# Mutating a nanobody against a DUF6894 protein

The target is a DUF6894 domain-containing protein from Mesorhizobium.

Target sequence: MPVFFFDIQDGKTRSPDTEGTEYLGIAEAQADAIRMLVAIAQDEWHDGVKSALAVQVYDDKHRPVVAAKIDCAVTVYDGPLRAN

Starting nanobody, numbered sequentially along the chain: EVQLLESGGGEVQPGGSLRLSCAASGFLFRIKAVSWYRQAPGKQREWVSTIDYAGTTYYAESVKGRFTISRDNAKNTLYLQMSSLRAEDTAVYYCAKIAKQVRPSLYSGSGAFYWGQGTLVTVKP

The predicted pose of the binder on its target:
């Protein structure tokens, strides 16, 4: 089964994946890349948006094959109609 | 380098409880599936439980309802809470880093890449 490596960028921190994981194919690795980002954001953004979170997926020949990113931005507007 | 250090084994009476811990280092624990395996005397090593990076848990039928796997990603630690222990649970328990994507049907005795040294659990008659 092909092996893919998931390098995580969380704001200032880069966390390289030196061990990799076996998948049926690139479609399954891509799906997991997305789920990883969502899971990390849920754990780390519970008290507000932090930094952009990204993953770069490499194959076993160190070629980039997938990039994914999750961003959240909040705009707080003061003063429109509130309560009646 | 990958390191997995199990602890928490010991002797317990039937129906008793134990909590196993596994301290992990040398790999990106947060995004890897991690598992418990066990090996009883004279038997092949068998899969017990797996937890993936999102917290989804999987159990062998023989332990379902009695064992609970959990992880603390901030401490890079894997746990196994064992309860209602029986004589057939006597084994050396191993923490393992999984090389395959986590799905229950994919963990029947294969896929582990690195192992700890194990911790002995003995359920006395």
């Amino acid at each position: 089964m092909p092996v893919f490596f998931f390098d995580i960028q969380d704001g200032k921190t880069r966390s390289p994946d030196t061990e990799g994981t076996e998948y049926l194919g690139i479609a399954e690795a891509q799906a997991d890349a997305i789920r990883m980002l969502v899971a990390i954001a849920q754990d780390e953004w519970h008290d507000g948006v932090k930094s952009a979170l990204a993953v770069q997926v490499y194959d076993d020949k160190h070629r980039p094959v997938v990039a994914a990113k999750i961003d959240c931005a909040v705009t707080v507007y003061d003063g429109p109609l509130r309560a009646n | 380098e990958v390191q997995l250090l199990e602890s928490g084994g010991g002797e317990v009476q039937p129906g008793g409880s134990l909590r196993l811990s596994c301290a992990a280092s040398g790999f990106l624990f947060r995004i890897k599936a991690v598992s418990w395996y066990r090996q009883a005397p004279g038997k092949q090593r068998e899969w017990v439980s797996t937890i993936d990076y999102a917290g989804t848990t999987y159990y062998a039928e023989s332990v379902k309802g009695r064992f609970t796997i959990s992880r603390d990603n901030a401490k890079n630690t894997l746990y196994l809470q064992m309860s209602s222990l029986r004589a057939e649970d006597t084994a050396v328990y191993y923490c393992a880093k999984i090389a395959k994507q986590v799905r229950p049907s994919l963990y029947s005795g294969s896929g582990a890449f690195y192992w700890g040294q194990g911790t002995l659990v003995t359920v006395k008659p």

All structures and binding effects described here are computed predictions, not experimental measurements.

## Design 1

The binder's arginine 30, in CDR1, is mutated to isoleucine, and alanine 54, in CDR2, to tyrosine. Arg30 meets a target helix, forming a salt bridge with Asp43, hydrogen bonding to the Ala39 backbone and resting against Ile40. Ala54 only grazes target Ala39.

The predicted effect is that binding gets weaker, so the starting nanobody remains the current lead. The variant cannot be placed reliably on the target. Isoleucine can make neither of arginine's polar bonds, a plausible cause, though the bulky tyrosine may contribute.

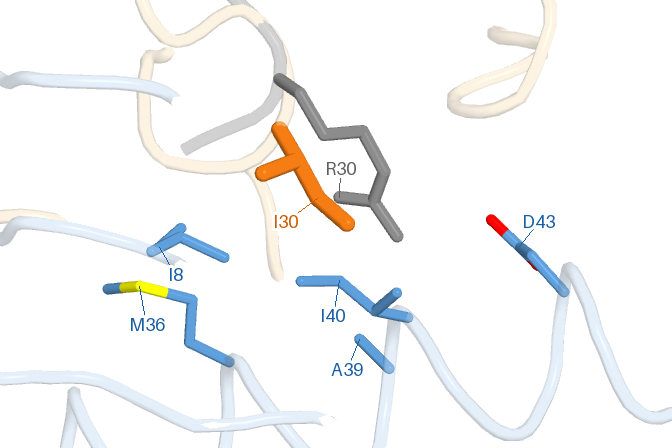
Arginine 30 to isoleucine, with the old side chain gray, the new one orange and target residues, including Ala39, Ile40 and Asp43, blue. Here and below, any dashes link polar atoms that lie close in one sampled model; the description keeps to bonds found in a majority of the models.

## Design 2

Lysine 32, in CDR1, changes to histidine, and alanine 54 to phenylalanine. Ala54 has little contact, but Lys32 engages a target loop through a salt bridge with Asp17 and hydrogen bonds to Thr21 and the Gly20 backbone.

The computed outcome is a loss of binding, and the lead stands. The new contacts are uncertain, but histidine, shorter and mostly uncharged, probably cannot maintain lysine's network.

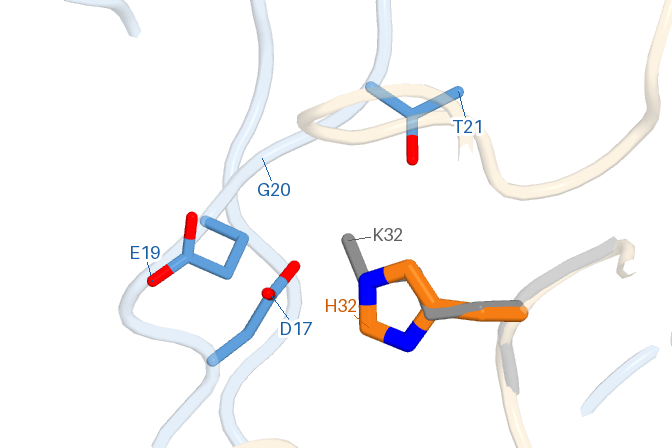
Lysine 32 to histidine, overlaid on the earlier pose, with target Asp17, Gly20 and Thr21.

## Design 3

This design mutates alanine 54 to lysine and lysine 97, in CDR3, to leucine. Ala54 sits at the edge of target Ala39, while Lys97 lies against target Glu19.

For engagement of the target, the modelled result is a loss, and neither mutation is kept. No dependable structure emerges. Leucine removes a positive charge beside a glutamate, and Lys54 adds length and charge near the target helix; either could be responsible.

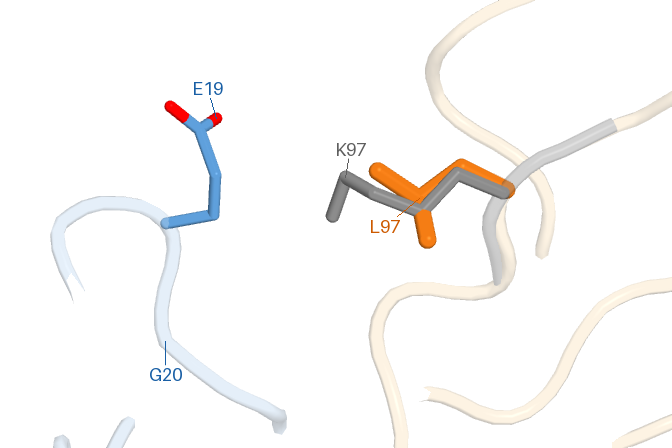
Lysine 97 to leucine, overlaid on the earlier pose, with target Glu19 and Gly20.

## Design 4

Both mutations fall in CDR1: phenylalanine 27 to lysine and lysine 32 to tyrosine. Phe27 brushes target Glu19, and Lys32 bonds to target Asp17, Gly20 and Thr21.

Compared with the current lead, this binder shows a loss of predicted affinity and is set aside. Its placement is unresolved. A lysine at position 27 apparently cannot make up for one removed from position 32.

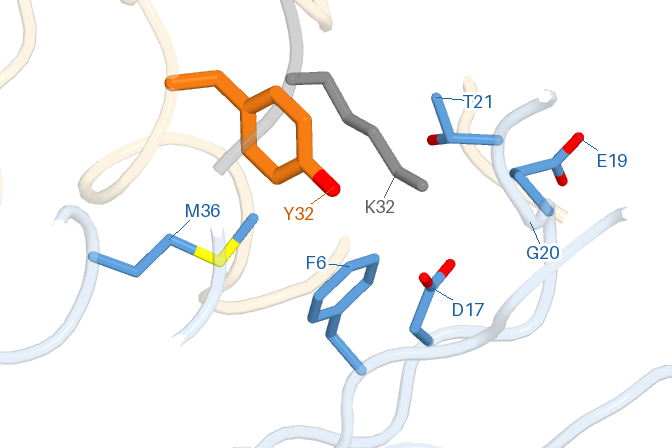
Lysine 32 to tyrosine, with target Asp17, Gly20, Thr21 and Met36.

## Design 5

In CDR3, lysine 100 changes to glutamate and tyrosine 114 to histidine. Lys100 rests against target Glu22, and Tyr114 hydrogen bonds to target Glu19.

The pair seems to help predicted binding, and this design becomes the current lead. Glu100 touches target Met1 and Glu22, bringing like charges together at the latter. His114 hardly reaches Glu19, and the binder's Gln101 loses its backbone hydrogen bond to Glu22. Apart from the Met1 contact these changes look unfavorable, so the contacts do not explain the gain.

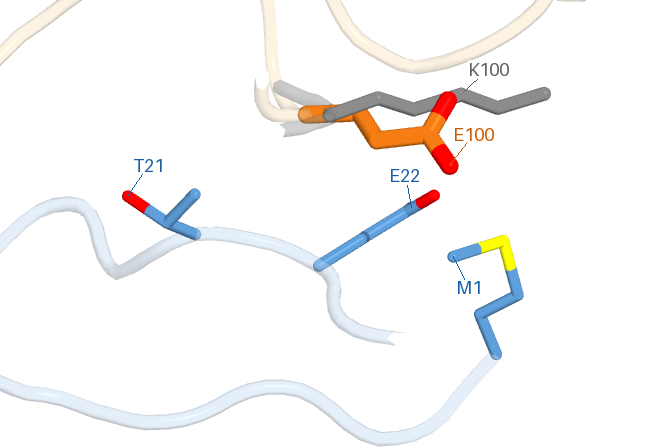
Lysine 100 to glutamate, with target Met1, Thr21 and Glu22.

## Design 6

On the new lead, arginine 30 is mutated to serine and alanine 99, in CDR3, to glycine. Arg30 holds target Ala39, Ile40 and Asp43, while Ala99 shares a backbone hydrogen bond with target Glu22.

This combination is expected to worsen binding greatly and is dropped. There is no trustworthy model of the complex. Serine is probably too short to replace arginine's contacts, and glycine may loosen CDR3 where its backbone meets the target.

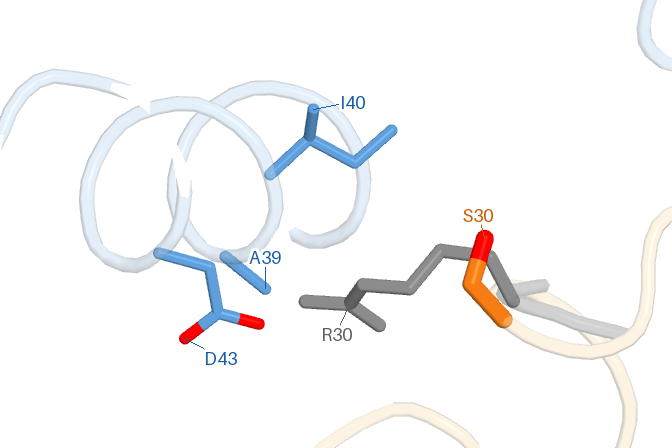
Arginine 30 to serine, overlaid on the earlier pose, with target Ala39, Ile40 and Asp43.

## Design 7

Arginine 30 changes to tyrosine and glutamine 101, in CDR3, to methionine. Arg30 pairs with target Asp43, and Gln101 lies against target Thr21 and Tyr23.

The likely effect, as modelled, is that binding gets much weaker, so the lead is unchanged. The new contacts cannot be assigned. Tyrosine offers size and a hydrogen bond donor but no positive charge, which may be what Asp43 requires; methionine's share is unknown.

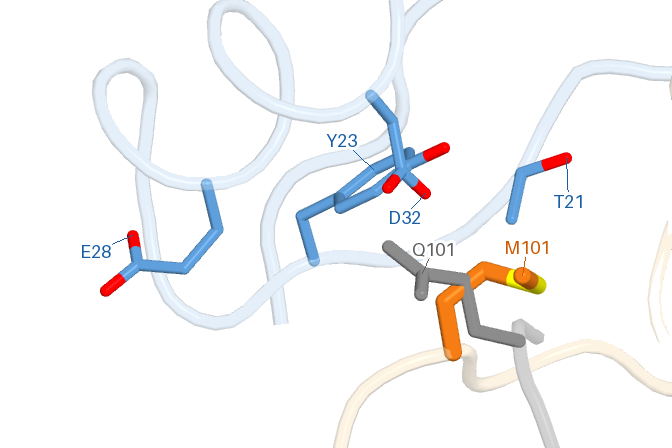
Glutamine 101 to methionine, with target Thr21, Tyr23, Glu28 and Asp32.

## Design 8

The mutations are lysine 32 to arginine and tyrosine 53, in CDR2, to isoleucine. The binder's Lys32 bonds to the target loop around Asp17. Tyr53 lies across the target's helical Asp32, Arg35 and Met36, hydrogen bonding to that aspartate.

The predicted outcome is a large loss of binding, and both are discarded. No clear binding geometry is found. Arginine keeps the charge, but its broad tip may fit the loop poorly, and isoleucine lacks a flat ring to lay on the helix.

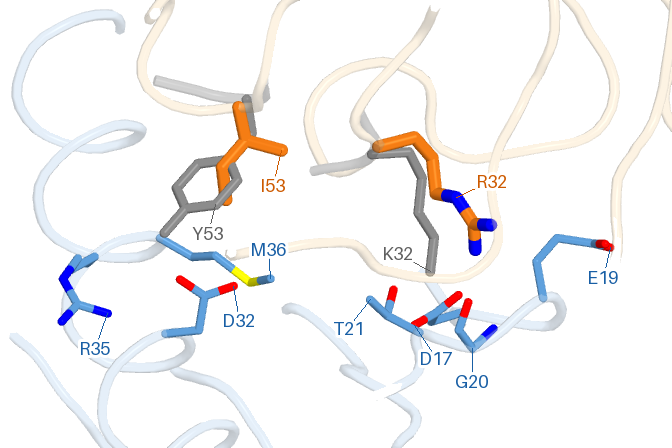
Tyrosine 53 to isoleucine and lysine 32 to arginine, overlaid on the earlier pose, with target Asp17, Thr21, Asp32, Arg35 and Met36.

## Design 9

Tyrosine 53 and alanine 99 both change to histidine. Tyr53 covers target Asp32, Arg35 and Met36, and the Ala99 backbone bonds to target Glu22.

Engagement of the target is computed to fall sharply, and the lead holds. The binder's position is uncertain. Histidine's smaller, more polar ring may cover the helix less well at position 53, or its bulk may disturb the backbone pairing at 99.

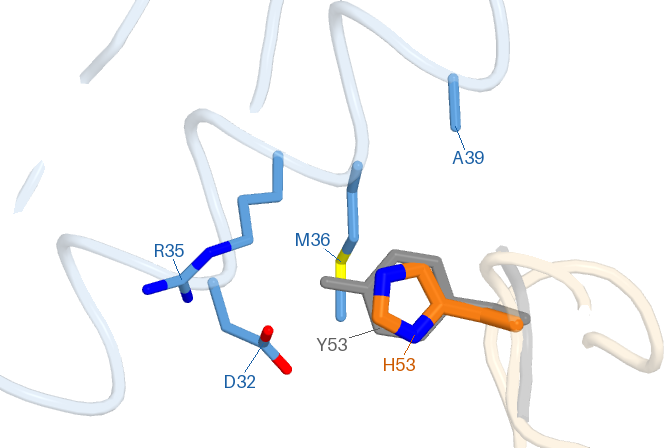
Tyrosine 53 to histidine, overlaid on the earlier pose, with target Asp32, Arg35 and Met36.

## Design 10

Lysine 97 is mutated to asparagine and glutamine 101 to valine. Lys97 contacts target Glu19, and Gln101 contacts target Thr21 and Tyr23.

Relative to the current lead, this binder shows no real change in predicted affinity and is not adopted. Asn97 scarcely reaches Glu19, Val101 makes no lasting contact, and the binder's Glu100 leaves target Glu22. Meanwhile Phe27 settles against target Glu19, and Ile31 against target Ile8. These gains may offset the losses, or the replaced side chains may contribute little.

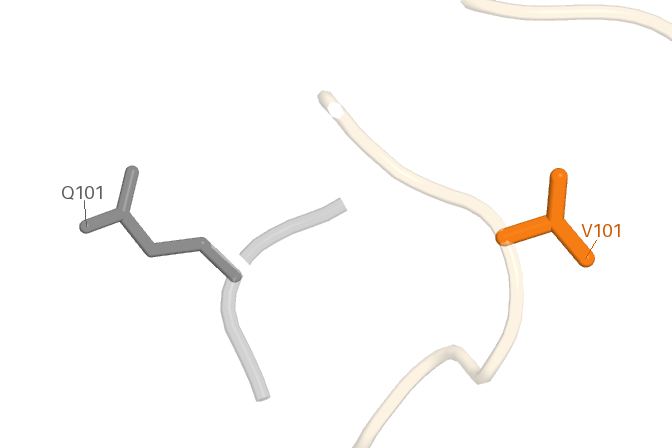
Glutamine 101 to valine, with the old binder overlaid on the new pose and no target residue near enough to draw.

## Design 11

This design changes tyrosine 53 to glutamine and histidine 114 to asparagine. Tyr53 sits on target Asp32, Arg35 and Met36, whereas His114 only skims target Glu19.

The pair seems to hurt predicted binding severely and is left behind. Although the complex is not reliably modelled, the lost ring at 53 is the likelier cause: glutamine can hydrogen bond but offers less surface for packing.

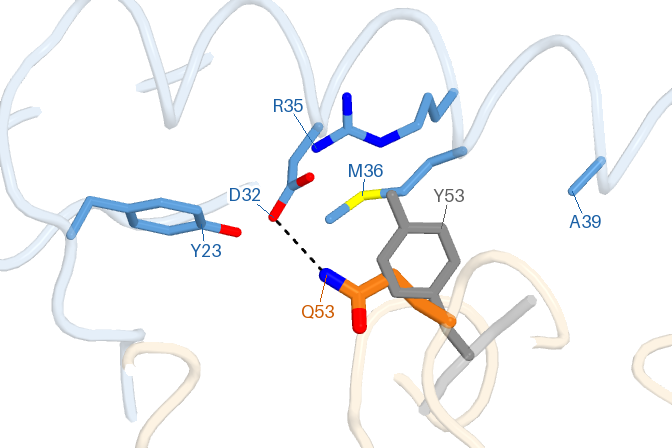
Tyrosine 53 to glutamine, with target Tyr23, Asp32, Arg35 and Met36.

## Design 12

Phenylalanine 27 changes to isoleucine and arginine 30 to leucine. Phe27 lightly touches target Glu19, while Arg30 spans target Ala39, Ile40 and Asp43.

Taken together, these mutations are expected to worsen binding greatly, so the lead stays. The new interface is undefined. Leucine might mimic the nonpolar stem of arginine, but the missing charged tip probably matters more.

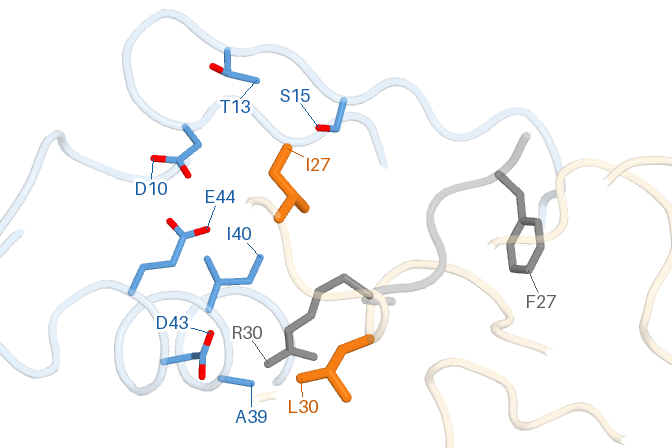
Arginine 30 to leucine and phenylalanine 27 to isoleucine, with target Ser15, Ala39, Ile40 and Asp43.

## Design 13

Arginine 30 and glutamate 100 are both mutated to aspartate. Arg30 forms the salt bridge with target Asp43, and Glu100 touches target Met1 and Glu22.

The predicted effect is that binding gets far weaker, and neither is retained. No firm contacts can be read. Asp30 would plausibly repel target Asp43, a more drastic change than shortening the side chain at 100.

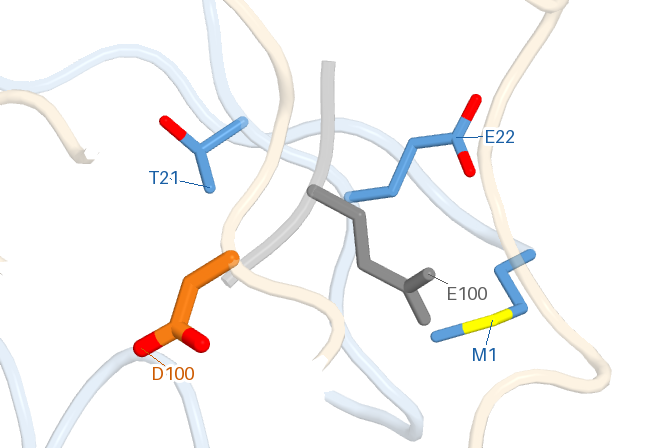
Glutamate 100 to aspartate, overlaid on the earlier pose, with target Met1, Thr21 and Glu22.

## Design 14

Tyrosine 53 changes to phenylalanine and glutamine 101 to glycine. Tyr53 rests on the target helix and hydrogen bonds to its Asp32. Gln101 leans on target Thr21 and Tyr23.

The computed outcome is a large gain in binding, making this the current lead. Phe53 gives up the hydrogen bond but still covers target Asp32, Arg35 and Met36, suggesting that the ring matters more than the hydroxyl. Gly101 restores the backbone hydrogen bond with target Glu22, perhaps because glycine lets the loop bend more freely. The binder's Ile31 also gains contact with target Phe6 and Ile8. Neither mutation can be credited alone.

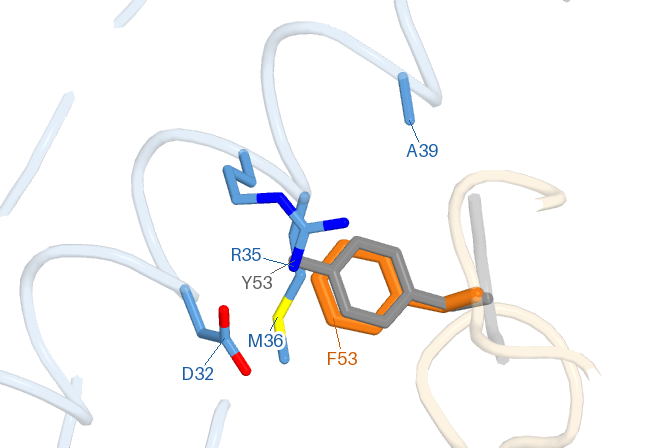
Tyrosine 53 to phenylalanine, with target Asp32, Arg35, Met36 and Ala39.

## Design 15

From this lead, arginine 30 is mutated to phenylalanine and phenylalanine 53 to lysine. Both meet the target helix, Arg30 at Ala39, Ile40 and Asp43, and Phe53 at Asp32, Arg35 and Met36.

For engagement of the target, the modelled result is a heavy loss, and the lead is kept. The variant has no convincing placement. Phe30 cannot form a salt bridge, and Lys53 probably both sacrifices ring packing and repels target Arg35.

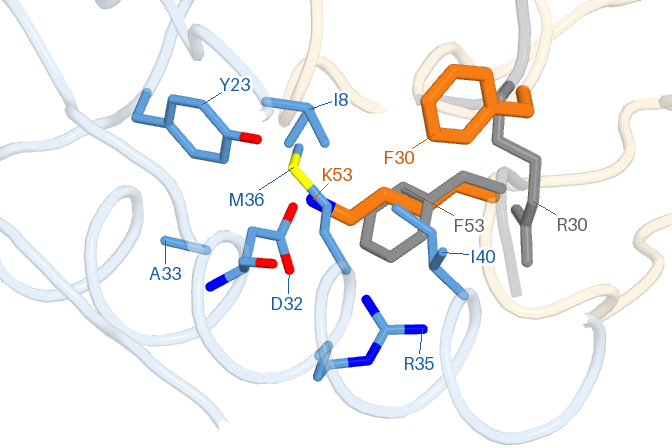
Arginine 30 to phenylalanine and phenylalanine 53 to lysine, overlaid on the earlier pose, with target Asp32, Arg35, Met36 and Ile40.

## Design 16

Isoleucine 31, in CDR1, changes to methionine, and glutamate 100 to tyrosine. Ile31 nestles among target Phe6, Ile8, Asp17 and Met36, and Glu100 lies against target Met1 and Glu22.

Compared with the current lead, this binder shows a large loss of predicted affinity and is not pursued. Its contacts remain unknown. The mostly hydrophobic patch may prefer compact, branched isoleucine to flexible methionine, although the large ring at 100 could equally be at fault.

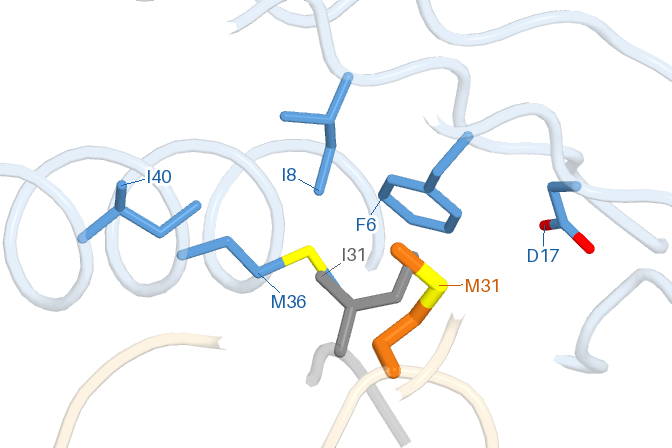
Isoleucine 31 to methionine, with target Phe6, Ile8, Asp17 and Met36.

## Design 17

In CDR3, alanine 99 is mutated to lysine and phenylalanine 113 to aspartate. Both contact target Glu22, Ala99 through a backbone hydrogen bond and Phe113 by resting against it.

The pair seems to help predicted binding, and this design becomes the current lead. Lys99 keeps the backbone bond, lies along Glu22 and forms a salt bridge with it. Asp113 sits near the like charge of target Glu19. The new salt bridge plausibly outweighs that repulsion, though the mutations are not tested separately.

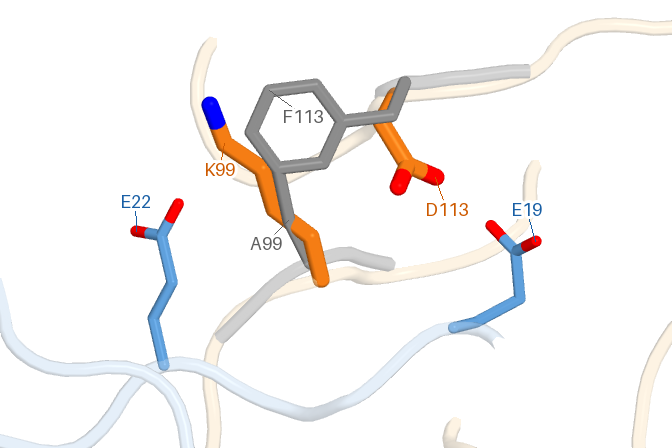
Alanine 99 to lysine and phenylalanine 113 to aspartate, with target Glu19 and Glu22.

## Design 18

Arginine 30 changes to asparagine and alanine 54 to glutamine. Arg30 still holds target Ala39, Ile40 and Asp43, and Ala54 just reaches target Arg35 and Ala39.

This combination is expected to worsen binding greatly and is dropped. No reliable arrangement is obtained. Asparagine is polar but probably lacks the reach and charge needed at 30, and glutamine may crowd the helix.

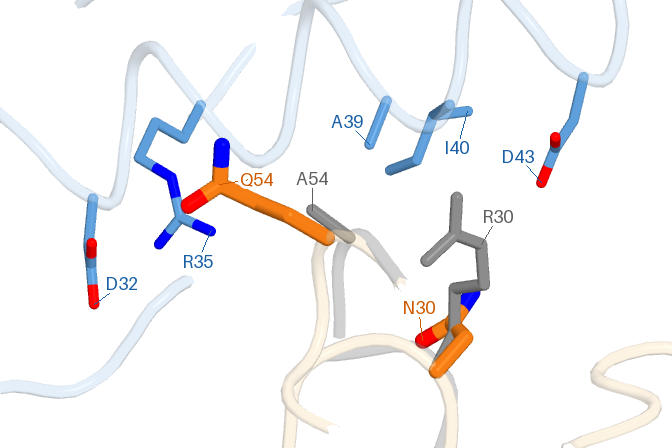
Arginine 30 to asparagine and alanine 54 to glutamine, overlaid on the earlier pose, with target Arg35, Ala39, Ile40 and Asp43.

## Design 19

The mutations are arginine 30 to tyrosine and lysine 99 to arginine. Each old residue forms a salt bridge, Arg30 with target Asp43 and Lys99 with target Glu22.

The predicted effect is that binding gets much weaker, so the lead stands. The geometry is again uncertain. Arg99 preserves its charge, and Tyr30 also accompanies the large loss in design 7, making position 30 the stronger suspect.

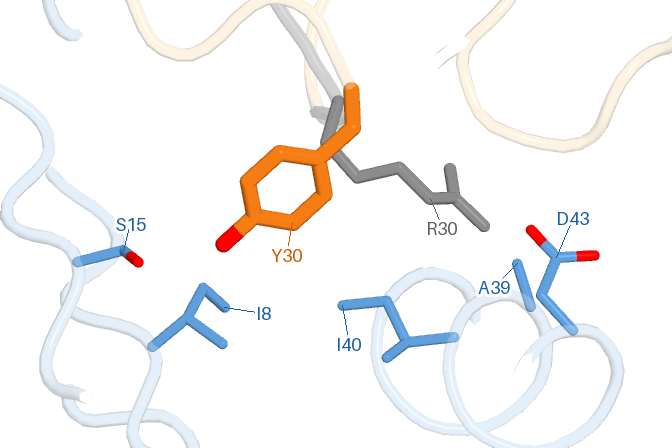
Arginine 30 to tyrosine, overlaid on the earlier pose, with target Ala39, Ile40 and Asp43.

## What the predictions favor

The best overall is design 17, which is predicted to bind far better than the starting nanobody and has a confidently modelled interface. It carries Glu100 and His114 from design 5, Phe53 and Gly101 from design 14, and its own Lys99 and Asp113.

Final sequence: EVQLLESGGGEVQPGGSLRLSCAASGFLFRIKAVSWYRQAPGKQREWVSTIDFAGTTYYAESVKGRFTISRDNAKNTLYLQMSSLRAEDTAVYYCAKIKEGVRPSLYSGSGADHWGQGTLVTVKP

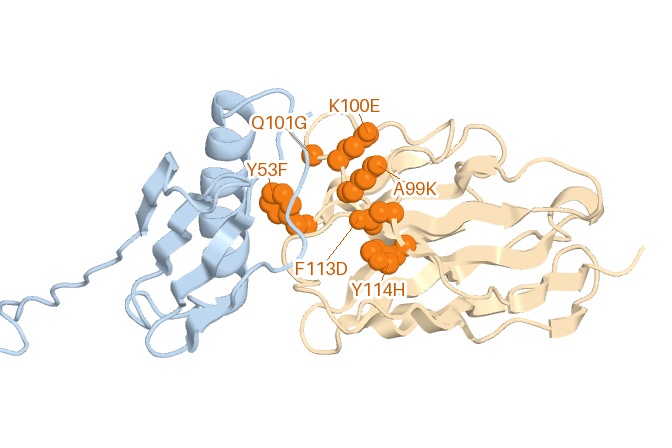
The final complex, with the target pale blue, the binder pale orange and side chains that differ from the start as orange spheres.

Because the mutations come in pairs, preferences at single positions are inferences. Against the target helix, the predictions favor arginine at binder position 30, reaching Asp43, and a six-membered aromatic ring at 53, covering Asp32, Arg35 and Met36. The binder's Asp52 adds a salt bridge to target Arg35 in the final model, and the branched, hydrophobic Ile31 fits against target Phe6, Ile8 and Met36.

Along the target's acidic loop, the predictions favor binder lysines at 32, 97 and 99, paired with Asp17, Glu19 and Glu22 respectively, although Lys97 appears replaceable in design 10. The backbones of Lys99 and a flexible Gly101 also bond to target Glu22. Charge matching is not a complete guide, since the binder's Glu100 and Asp113 are tolerated beside target glutamates.

The changes to avoid are those that consistently accompany predicted losses: replacing the binder's Arg30 or Lys32, putting an aliphatic or polar residue other than tyrosine at 53, and enlarging Ala54.